# Side-chain replacements in a minibinder against a YbjN domain-containing protein

Target, a YbjN domain-containing protein from Streptomycetaceae: MTTTWLDFTSLLVKTLGPESVEVDTEKGTTMTAVFEQSLKLSDGTTKKRYQDLHFEYDGENADWIAVTSFIGPADRIDIPALLAFLGEDWKLPAVVVDEQLALRHHFGLPETDGGKGTEAVNKEVLDKAFASAVVVGSLADFLEAHIMEQDEE

Starting binder, 68 residues: SKAKYEEEIIGGRYLIRLFVPKDVFAKVLGDPNIKSDYEIIIRPISDRIWLVTITRDGESLEITWRFN

Predicted starting complex, target first:
Amino acid sequence: MTTTWLDFTSLLVKTLGPESVEVDTEKGTTMTAVFEQSLKLSDGTTKKRYQDLHFEYDGENADWIAVTSFIGPADRIDIPALLAFLGEDWKLPAVVVDEQLALRHHFGLPETDGGKGTEAVNKEVLDKAFASAVVVGSLADFLEAHIMEQDEE
Amino acid sequence: SKAKYEEEIIGGRYLIRLFVPKDVFAKVLGDPNIKSDYEIIIRPISDRIWLVTITRDGESLEITWRFN
């Protein structure tokens, strides 16, 4: 028996707060979570920002969660060059959804009856979700910032 | 110029290191003005706090992800 999509979404709502999580009740397989970031600027001040991460489960295998972070319009980047770089070096898939380029990462949900307590299972779930979210979100933001910097000129 | 993505577990904690060479980055973005390599380090510093450090030319930008 493995952690279910409902177990995962309930844990994330509990951890981040209901105002930071939007579960799609129509599809029942997607959820958007808002994560807080603090950027330390060169002048020593701190700026807060918030980022949306999109979670969904594979309908065929409820044990897997995909985390997606959008970069920007797919026509603003050299896709063949990006795929060559990502596929060989970063080992991260890129996807295009509704003409938007995004990065995606998958993680597996742990067993719930493998002799671990509930707290230990929840920690493993959160560690996996946070690691995937930070990787995907940080790299997507990094690429987006450079694309937007180009466009501002 | 070397390892572009490394994922390690050090002391039971994740460490992810990415190197982005300027010539690769310039090509991907279509921007010949990219003049610096980037190094990105991602690691947990506590159960609820992850640190992202982006380094260019010895200068670093730190981004803290906080999960309440």
């Amino acid at each position: 028996m493995t952690t279910t999509w409902l177990d995962f979404t309930s844990l994330l709502v509990k951890t981040l707060g209901p105002e930071s999580v939007e579960v799609d009740t129509e599809k029942g397989t997607t959820m958007t979570a808002v994560f807080e970031q603090s950027l330390k600027l060169s002048d020593g001040t701190t700026k807060k920002r918030y980022q949306d991460l999109h979670f969904e489960y594979d309908g065929e295998n409820a044990d897997w969660i995909a985390v997606t972070s959008f970069i920007g319009p797919a026509d603003r980047i050299d896709i063949p060059a990006l795929l060559a770089f990502l596929g060989e070096d970063w080992k991260l898939p890129a996807v295009v959804v509704d003409e938007q380029l995004a990065l995606r990462h998958h993680f597996g949900l742990p067993e719930t009856d493998g002799g671990k307590g509930t707290e230990a299972v929840n920690k493993e779930v959160l560690d996996k979700a946070f690691a995937s979210a930070v990787v995907v979100g940080s790299l997507a933001d990094f690429l987006e910032a450079h694309i937007m910097e180009q466009d501002e000129e | 110029s070397k390892a572009k993505y490394e994922e390690e577990i050090i002391g039971g904690r994740y460490l992810i290191r990415l190197f982005v060479p300027k010539d690769v980055f310039a090509k991907v973005l279509g921007d010949p003005n990219i003049k610096s390599d980037y190094e990105i380090i991602i690691r947990p510093i506590s159960d609820r706090i992850w640190l992202v450090t982006i380094t260019r030319d010895g200068e670093s930008l730190e981004i803290t992800w906080r999960f309440n």

The site combined a largely hydrophobic helical surface of the target, including F85, W90, V134 and F142, with a target strand spanning F35 to K40. The binder laid its helix and sheet against that surface and paired its fifth strand with the target strand. All structures and outcomes were computed, and none was confirmed by experiment. Each mutant was made from, and compared with, the current lead, meaning the best design up to that point.

## 1. W65Y

W65, in the binder's fifth strand, lay against target F35, Q37, L53, A133, V134 and G137 and hydrogen-bonded to S138. Carrying W65Y, the binder was predicted to bind about as well as the starting design, which remained the current lead. Tyrosine lost target L53, A133 and G137 but hydrogen-bonded to Q37, Q51 and the S138 backbone, perhaps offsetting the reduced packing in this background.

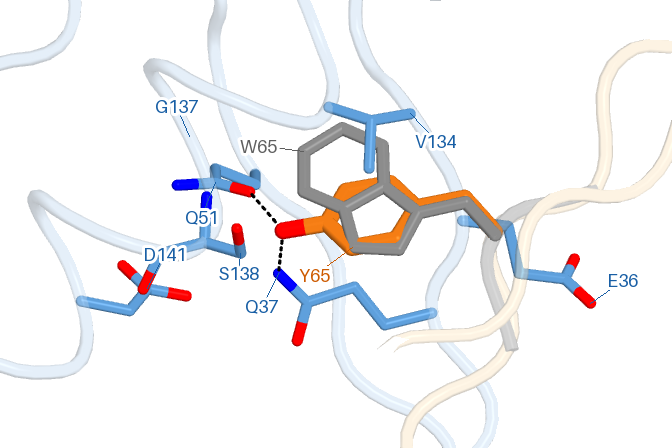
W65Y, with the old side chain in gray, the new one in orange and target residues, including Q37, Q51 and S138, in blue. These views use one predicted model apiece and draw its polar contacts as dashes; the description keeps to bonds found in a majority of the models.

## 2. Y38F

Y38, in the binder's third strand, touched target F142 and H146 and hydrogen-bonded to the latter. When Y38F was tried, modelled binding held steady. Phenylalanine, lacking the hydroxyl, kept only target F142, suggesting that the link to H146 added little.

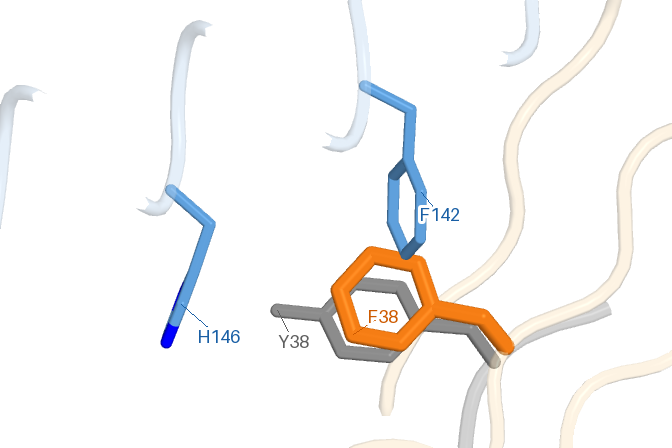
Y38F beside target F142 and H146.

## 3. E62A

Binder E62, in the fifth strand, shared a backbone hydrogen bond with target K40. Introducing E62A into the current lead left predicted binding essentially unchanged. Alanine preserved the bond, which required no side-chain atoms.

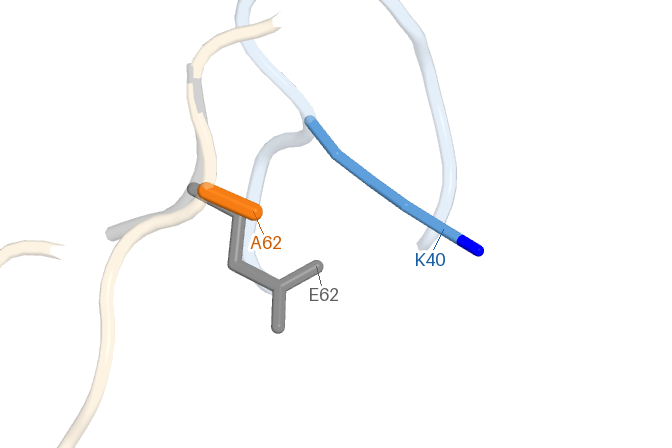
E62A beside target K40.

## 4. K4R and L18M

In the binder's first two strands, K4 formed a salt bridge with target D89, and L18 contacted target W90 and L139. Carrying K4R and L18M, the mutant was predicted to bind more strongly and became the current lead. R4 lost the salt bridge and only grazed target W90, while M18 kept W90 but left L139. These contacts did not explain the gain, and neither replacement was tested alone.

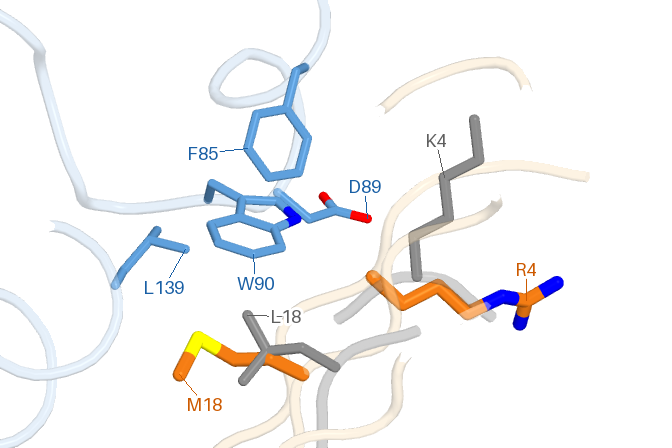
K4R and L18M with target F85, D89, W90 and L139.

## 5. V28Y

V28, in the binder's helix, rested against target A81, L82 and F85 and made a backbone hydrogen bond with D78. With V28Y, binding dropped in the model. Tyrosine instead met target A84 and F85 and hydrogen-bonded to E88. The ring was probably too bulky for the space valine had occupied.

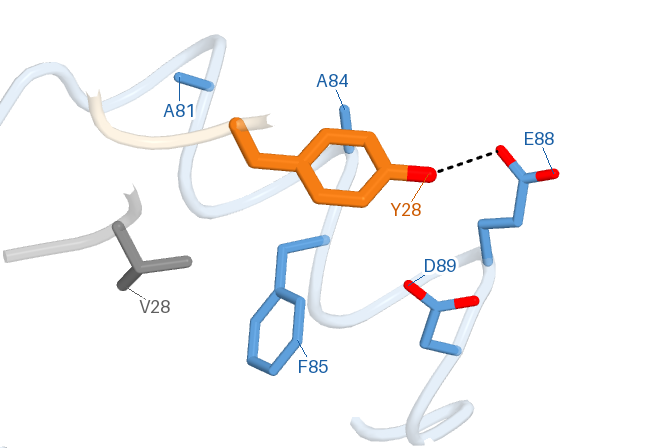
V28Y near target A81, A84, F85 and E88, with the old binder laid onto the new pose.

## 6. W65Y

In the current lead, binder W65 kept its original packing but no longer hydrogen-bonded to target S138. When W65Y was introduced here, predicted binding was weakened. Tyrosine again lost target L53, A133 and G137, and it bonded to Q51 and the S138 backbone but not to Q37. Polar contacts appeared to be an unreliable substitute for the larger ring, since the same replacement had been neutral in mutant 1.

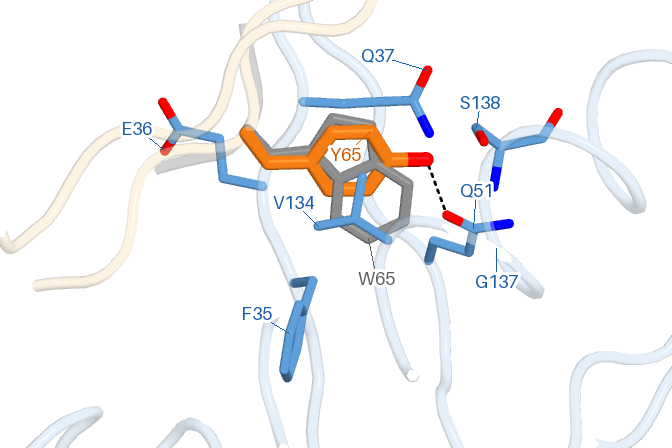
W65Y among target F35, Q37, Q51, V134 and S138.

## 7. V20E

V20, in the binder's second strand, contacted target F85. Carrying V20E, the binder was expected to bind far more weakly than the current lead. It could not be placed reliably on the target, so no new contacts could be assigned. Burying a charge against a hydrophobic surface was a plausible cause.

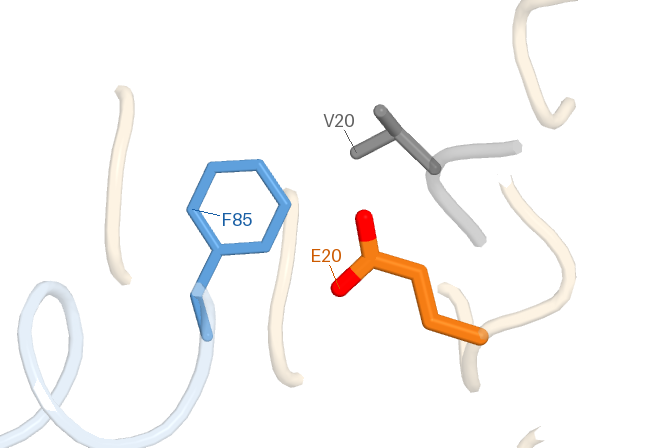
V20E near target F85, with the mutant laid onto the earlier design's pose.

## 8. V20I

The same binder valine, next to target F85, was replaced with isoleucine. Modelled binding rose with V20I, and this mutant became the current lead. I20 retained target F85 and also reached F142. Its extra carbon probably filled space between the aromatic rings, a nonpolar setting that would also account for the response to glutamate.

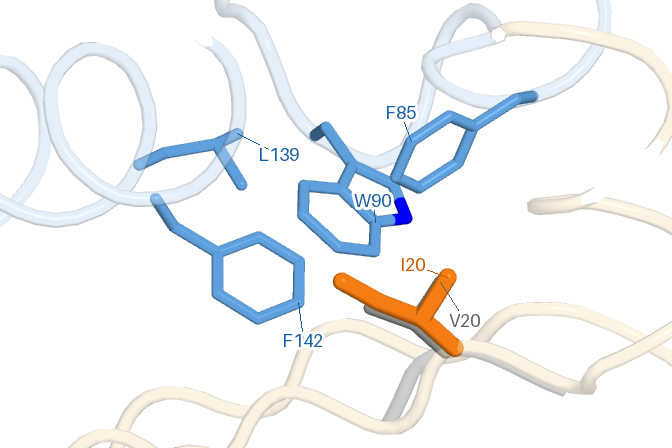
V20I with target F85, W90, L139 and F142.

## 9. Y38I

Binder Y38 still touched target F142 and hydrogen-bonded to H146. Introducing Y38I made essentially no difference to predicted binding. Isoleucine, like phenylalanine earlier, contacted only target F142, so a nonpolar side chain seemed sufficient even without a ring.

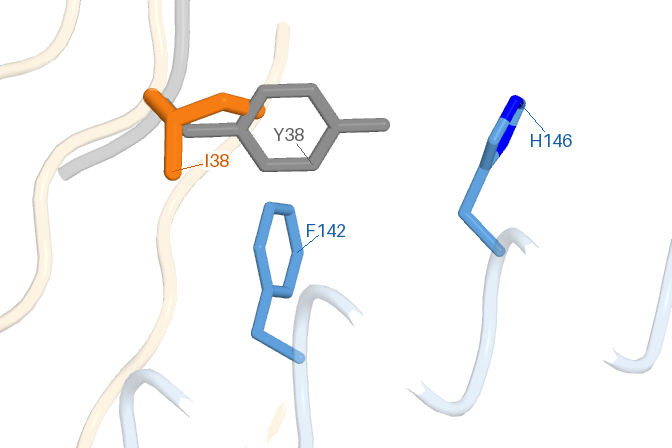
Y38I beside target F142 and H146.

## 10. F25Y and R66D

F25, in the binder's helix, lay against target F142, L143 and H146, while binder R66 paired through its backbone with target E36. Carrying F25Y and R66D, the binder was predicted to be on a par with the current lead. Y25 lost target H146, and D66 kept the backbone bond despite bringing a like charge near target E36. Both seemed tolerated, although opposing effects could not be excluded.

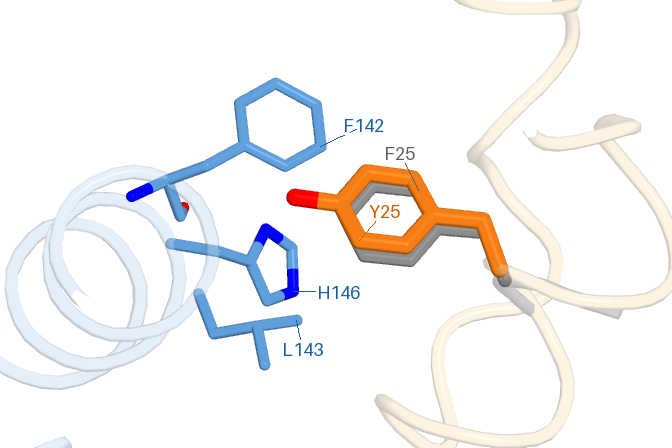
F25Y with target F142, L143 and H146.

## 11. R66Q

Binder R66, the fifth-strand partner of target E36, was next replaced alone. With R66Q, computed binding stayed level. Glutamine maintained the backbone bond, which suggested that strand pairing mattered more here than charge.

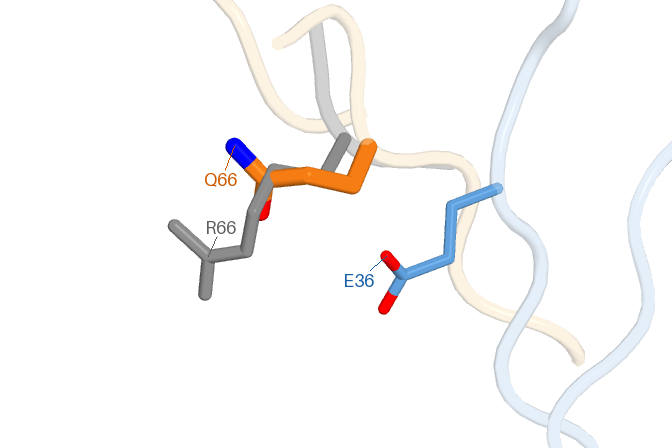
R66Q beside target E36.

## 12. I63D

I63, also in the binder's fifth strand, sat against target Q37 and L39. When I63D was introduced, predicted binding was weakened. Aspartate kept both neighbours and hydrogen-bonded to Q37, but lay close to target D141. Charge repulsion and the loss of nonpolar surface probably outweighed the new bond.

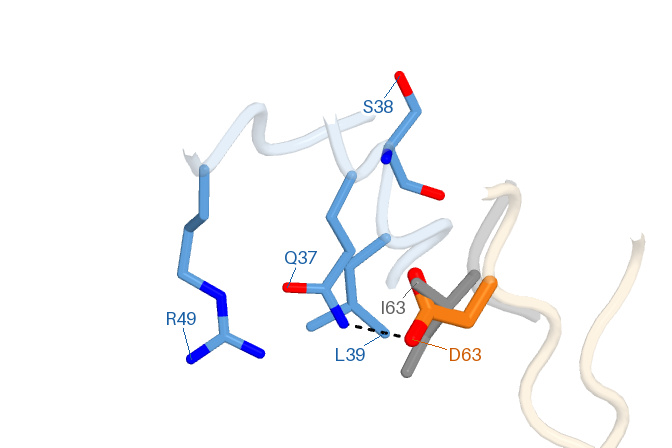
I63D with target Q37, S38, L39 and R49.

## 13. K27N and W65F

K27, in the binder's helix, touched target A81, while binder W65 spanned the target's sheet and helix. Carrying K27N and W65F, the mutant was predicted to be a weaker binder than the current lead. N27 only brushed target D78 and A81, and F65 gained target S138 but lost Q51, L53, A133 and G137. The smaller ring was a plausible cause, though this pair alone could not establish that.

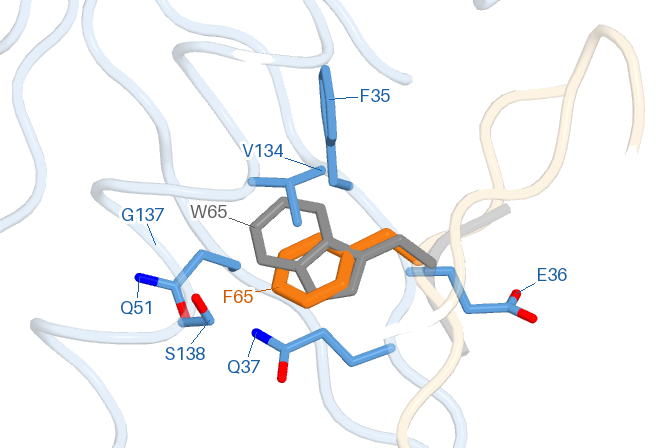
W65F among target F35, Q37, Q51, V134 and S138.

## 14. Y14F and E62I

Y14, in the binder's second strand, contacted target D127 and A131, and binder E62 paired with target K40. When Y14F and E62I were tried together, modelled binding held steady. F14 made no persistent target contact, while I62 kept the backbone bond. Neither original side chain appeared essential.

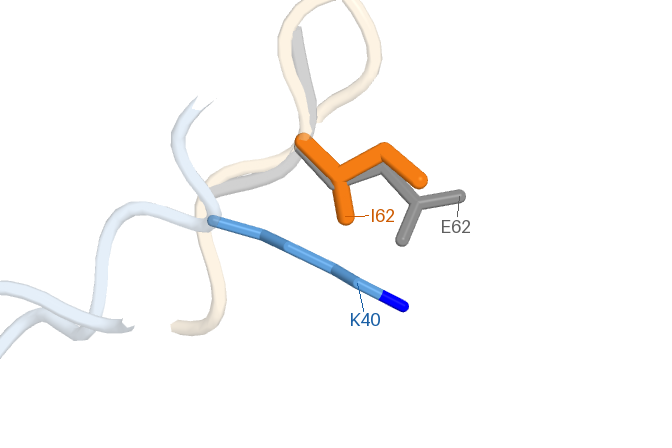
E62I beside target K40.

## 15. R66P

Binder R66 hydrogen-bonded to target E36 through its main chain. Introducing R66P greatly weakened predicted binding. Proline lost that bond and made only glancing contact with target E36 and Q37. Unlike aspartate and glutamine, it has no backbone amide hydrogen and restricts the chain's shape, so it probably disrupted strand pairing.

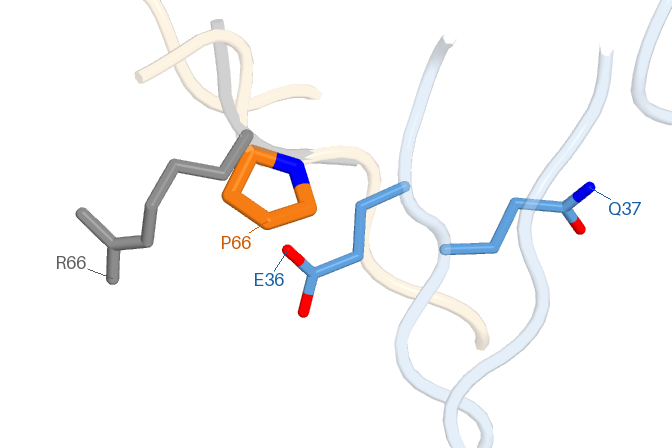
R66P beside target E36 and Q37.

## 16. Y5I and F25N

Y5, in the binder's first strand, touched target W90, and binder F25 covered target F142, L143 and H146. Carrying Y5I and F25N, the binder was expected to bind far more weakly. I5 still met target W90, whereas N25 had no lasting target contact. Lost hydrophobic packing at position 25 was a likely contributor, but the replacements were not separated.

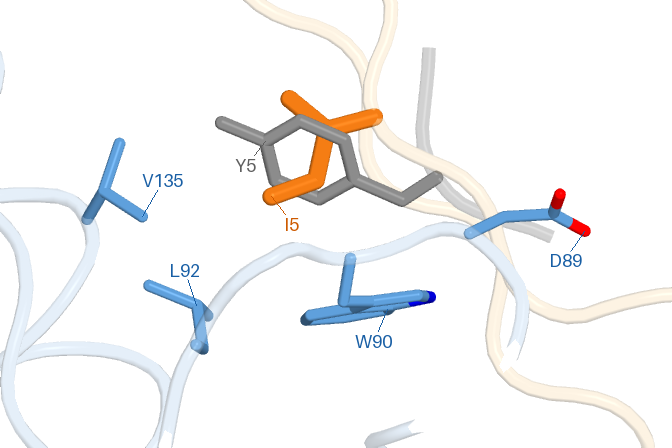
Y5I with target D89, W90, L92 and V135.

## 17. W65Y and F67L

Binder W65 and the nearby loop residue F67 both touched target F35 and V134, and F67 also reached target L16 and F130. With W65Y and F67L, computed binding fell. Y65 made the same contacts as in mutant 1, and L67 touched only target T15 and F130. Both smaller side chains may have left this region underfilled.

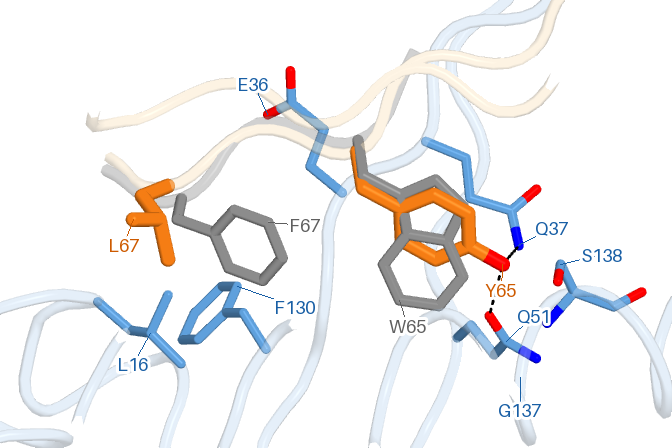
W65Y and F67L with target L16, Q37, Q51, F130 and S138.

## 18. F25L

Binder F25, facing target F142, L143 and H146, was replaced on its own. When F25L was introduced, predicted binding improved, and the mutant became the current lead. Leucine kept target F142 and H146 but lost L143, so the contacts did not account for the gain. It may have fitted more easily than either aromatic residue while supplying the nonpolar surface that asparagine lacked.

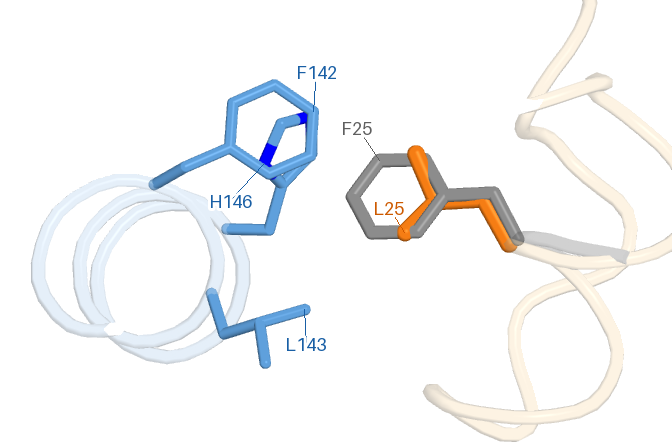
F25L with target F142, L143 and H146.

## 19. K27N

Binder K27 now only skimmed target D78 and A81. Carrying K27N, the binder was predicted to bind much like the current lead. Asparagine made the same marginal contacts. This pointed to W65F as the liability in mutant 13, although the backgrounds differed.

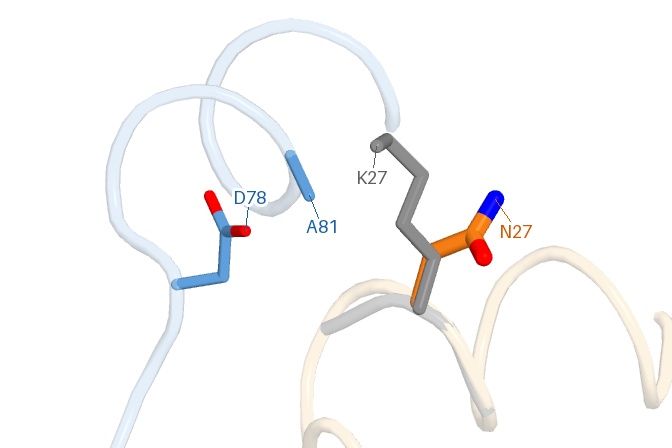
K27N beside target D78 and A81.

## Final design and target preferences

The best design was mutant 18, which carried K4R, L18M, V20I and F25L. It had a confidently modelled interface and was predicted to bind far better than the start.

Final sequence: SKARYEEEIIGGRYLIRMFIPKDVLAKVLGDPNIKSDYEIIIRPISDRIWLVTITRDGESLEITWRFN

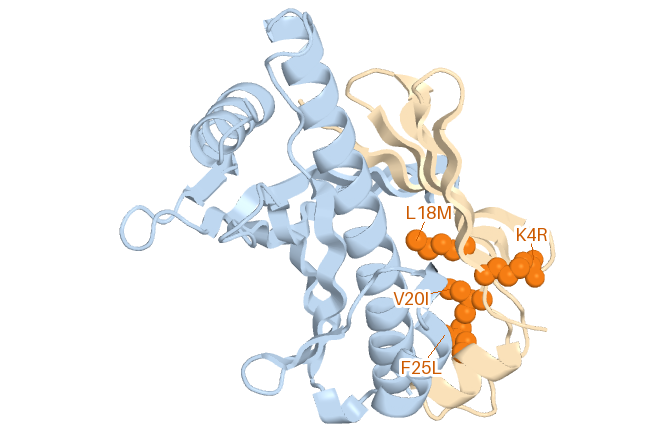
The final complex, with the target in pale blue, the binder in pale orange and side chains that differ from the start as orange spheres.

Against target F85, F142 and their neighbours, the predictions favored modestly sized aliphatic side chains on the binder: isoleucine at 20, leucine at 25 and valine at 28. Position 38 accepted tyrosine, phenylalanine or isoleucine, and R4 and M18 were supported only as a pair. Around target F35 and V134, large aromatics were preferred, namely binder W65 and, less certainly, F67. Binder positions 62, 64 and 66 supplied backbone pairing, with considerable side-chain freedom at 62 and 66, while nonpolar I63 covered target L39.

The predictions argued against acidic residues at binder positions 20 and 63, a bulky ring at 28, smaller rings at 65, proline at 66 and, probably, a small polar residue at 25.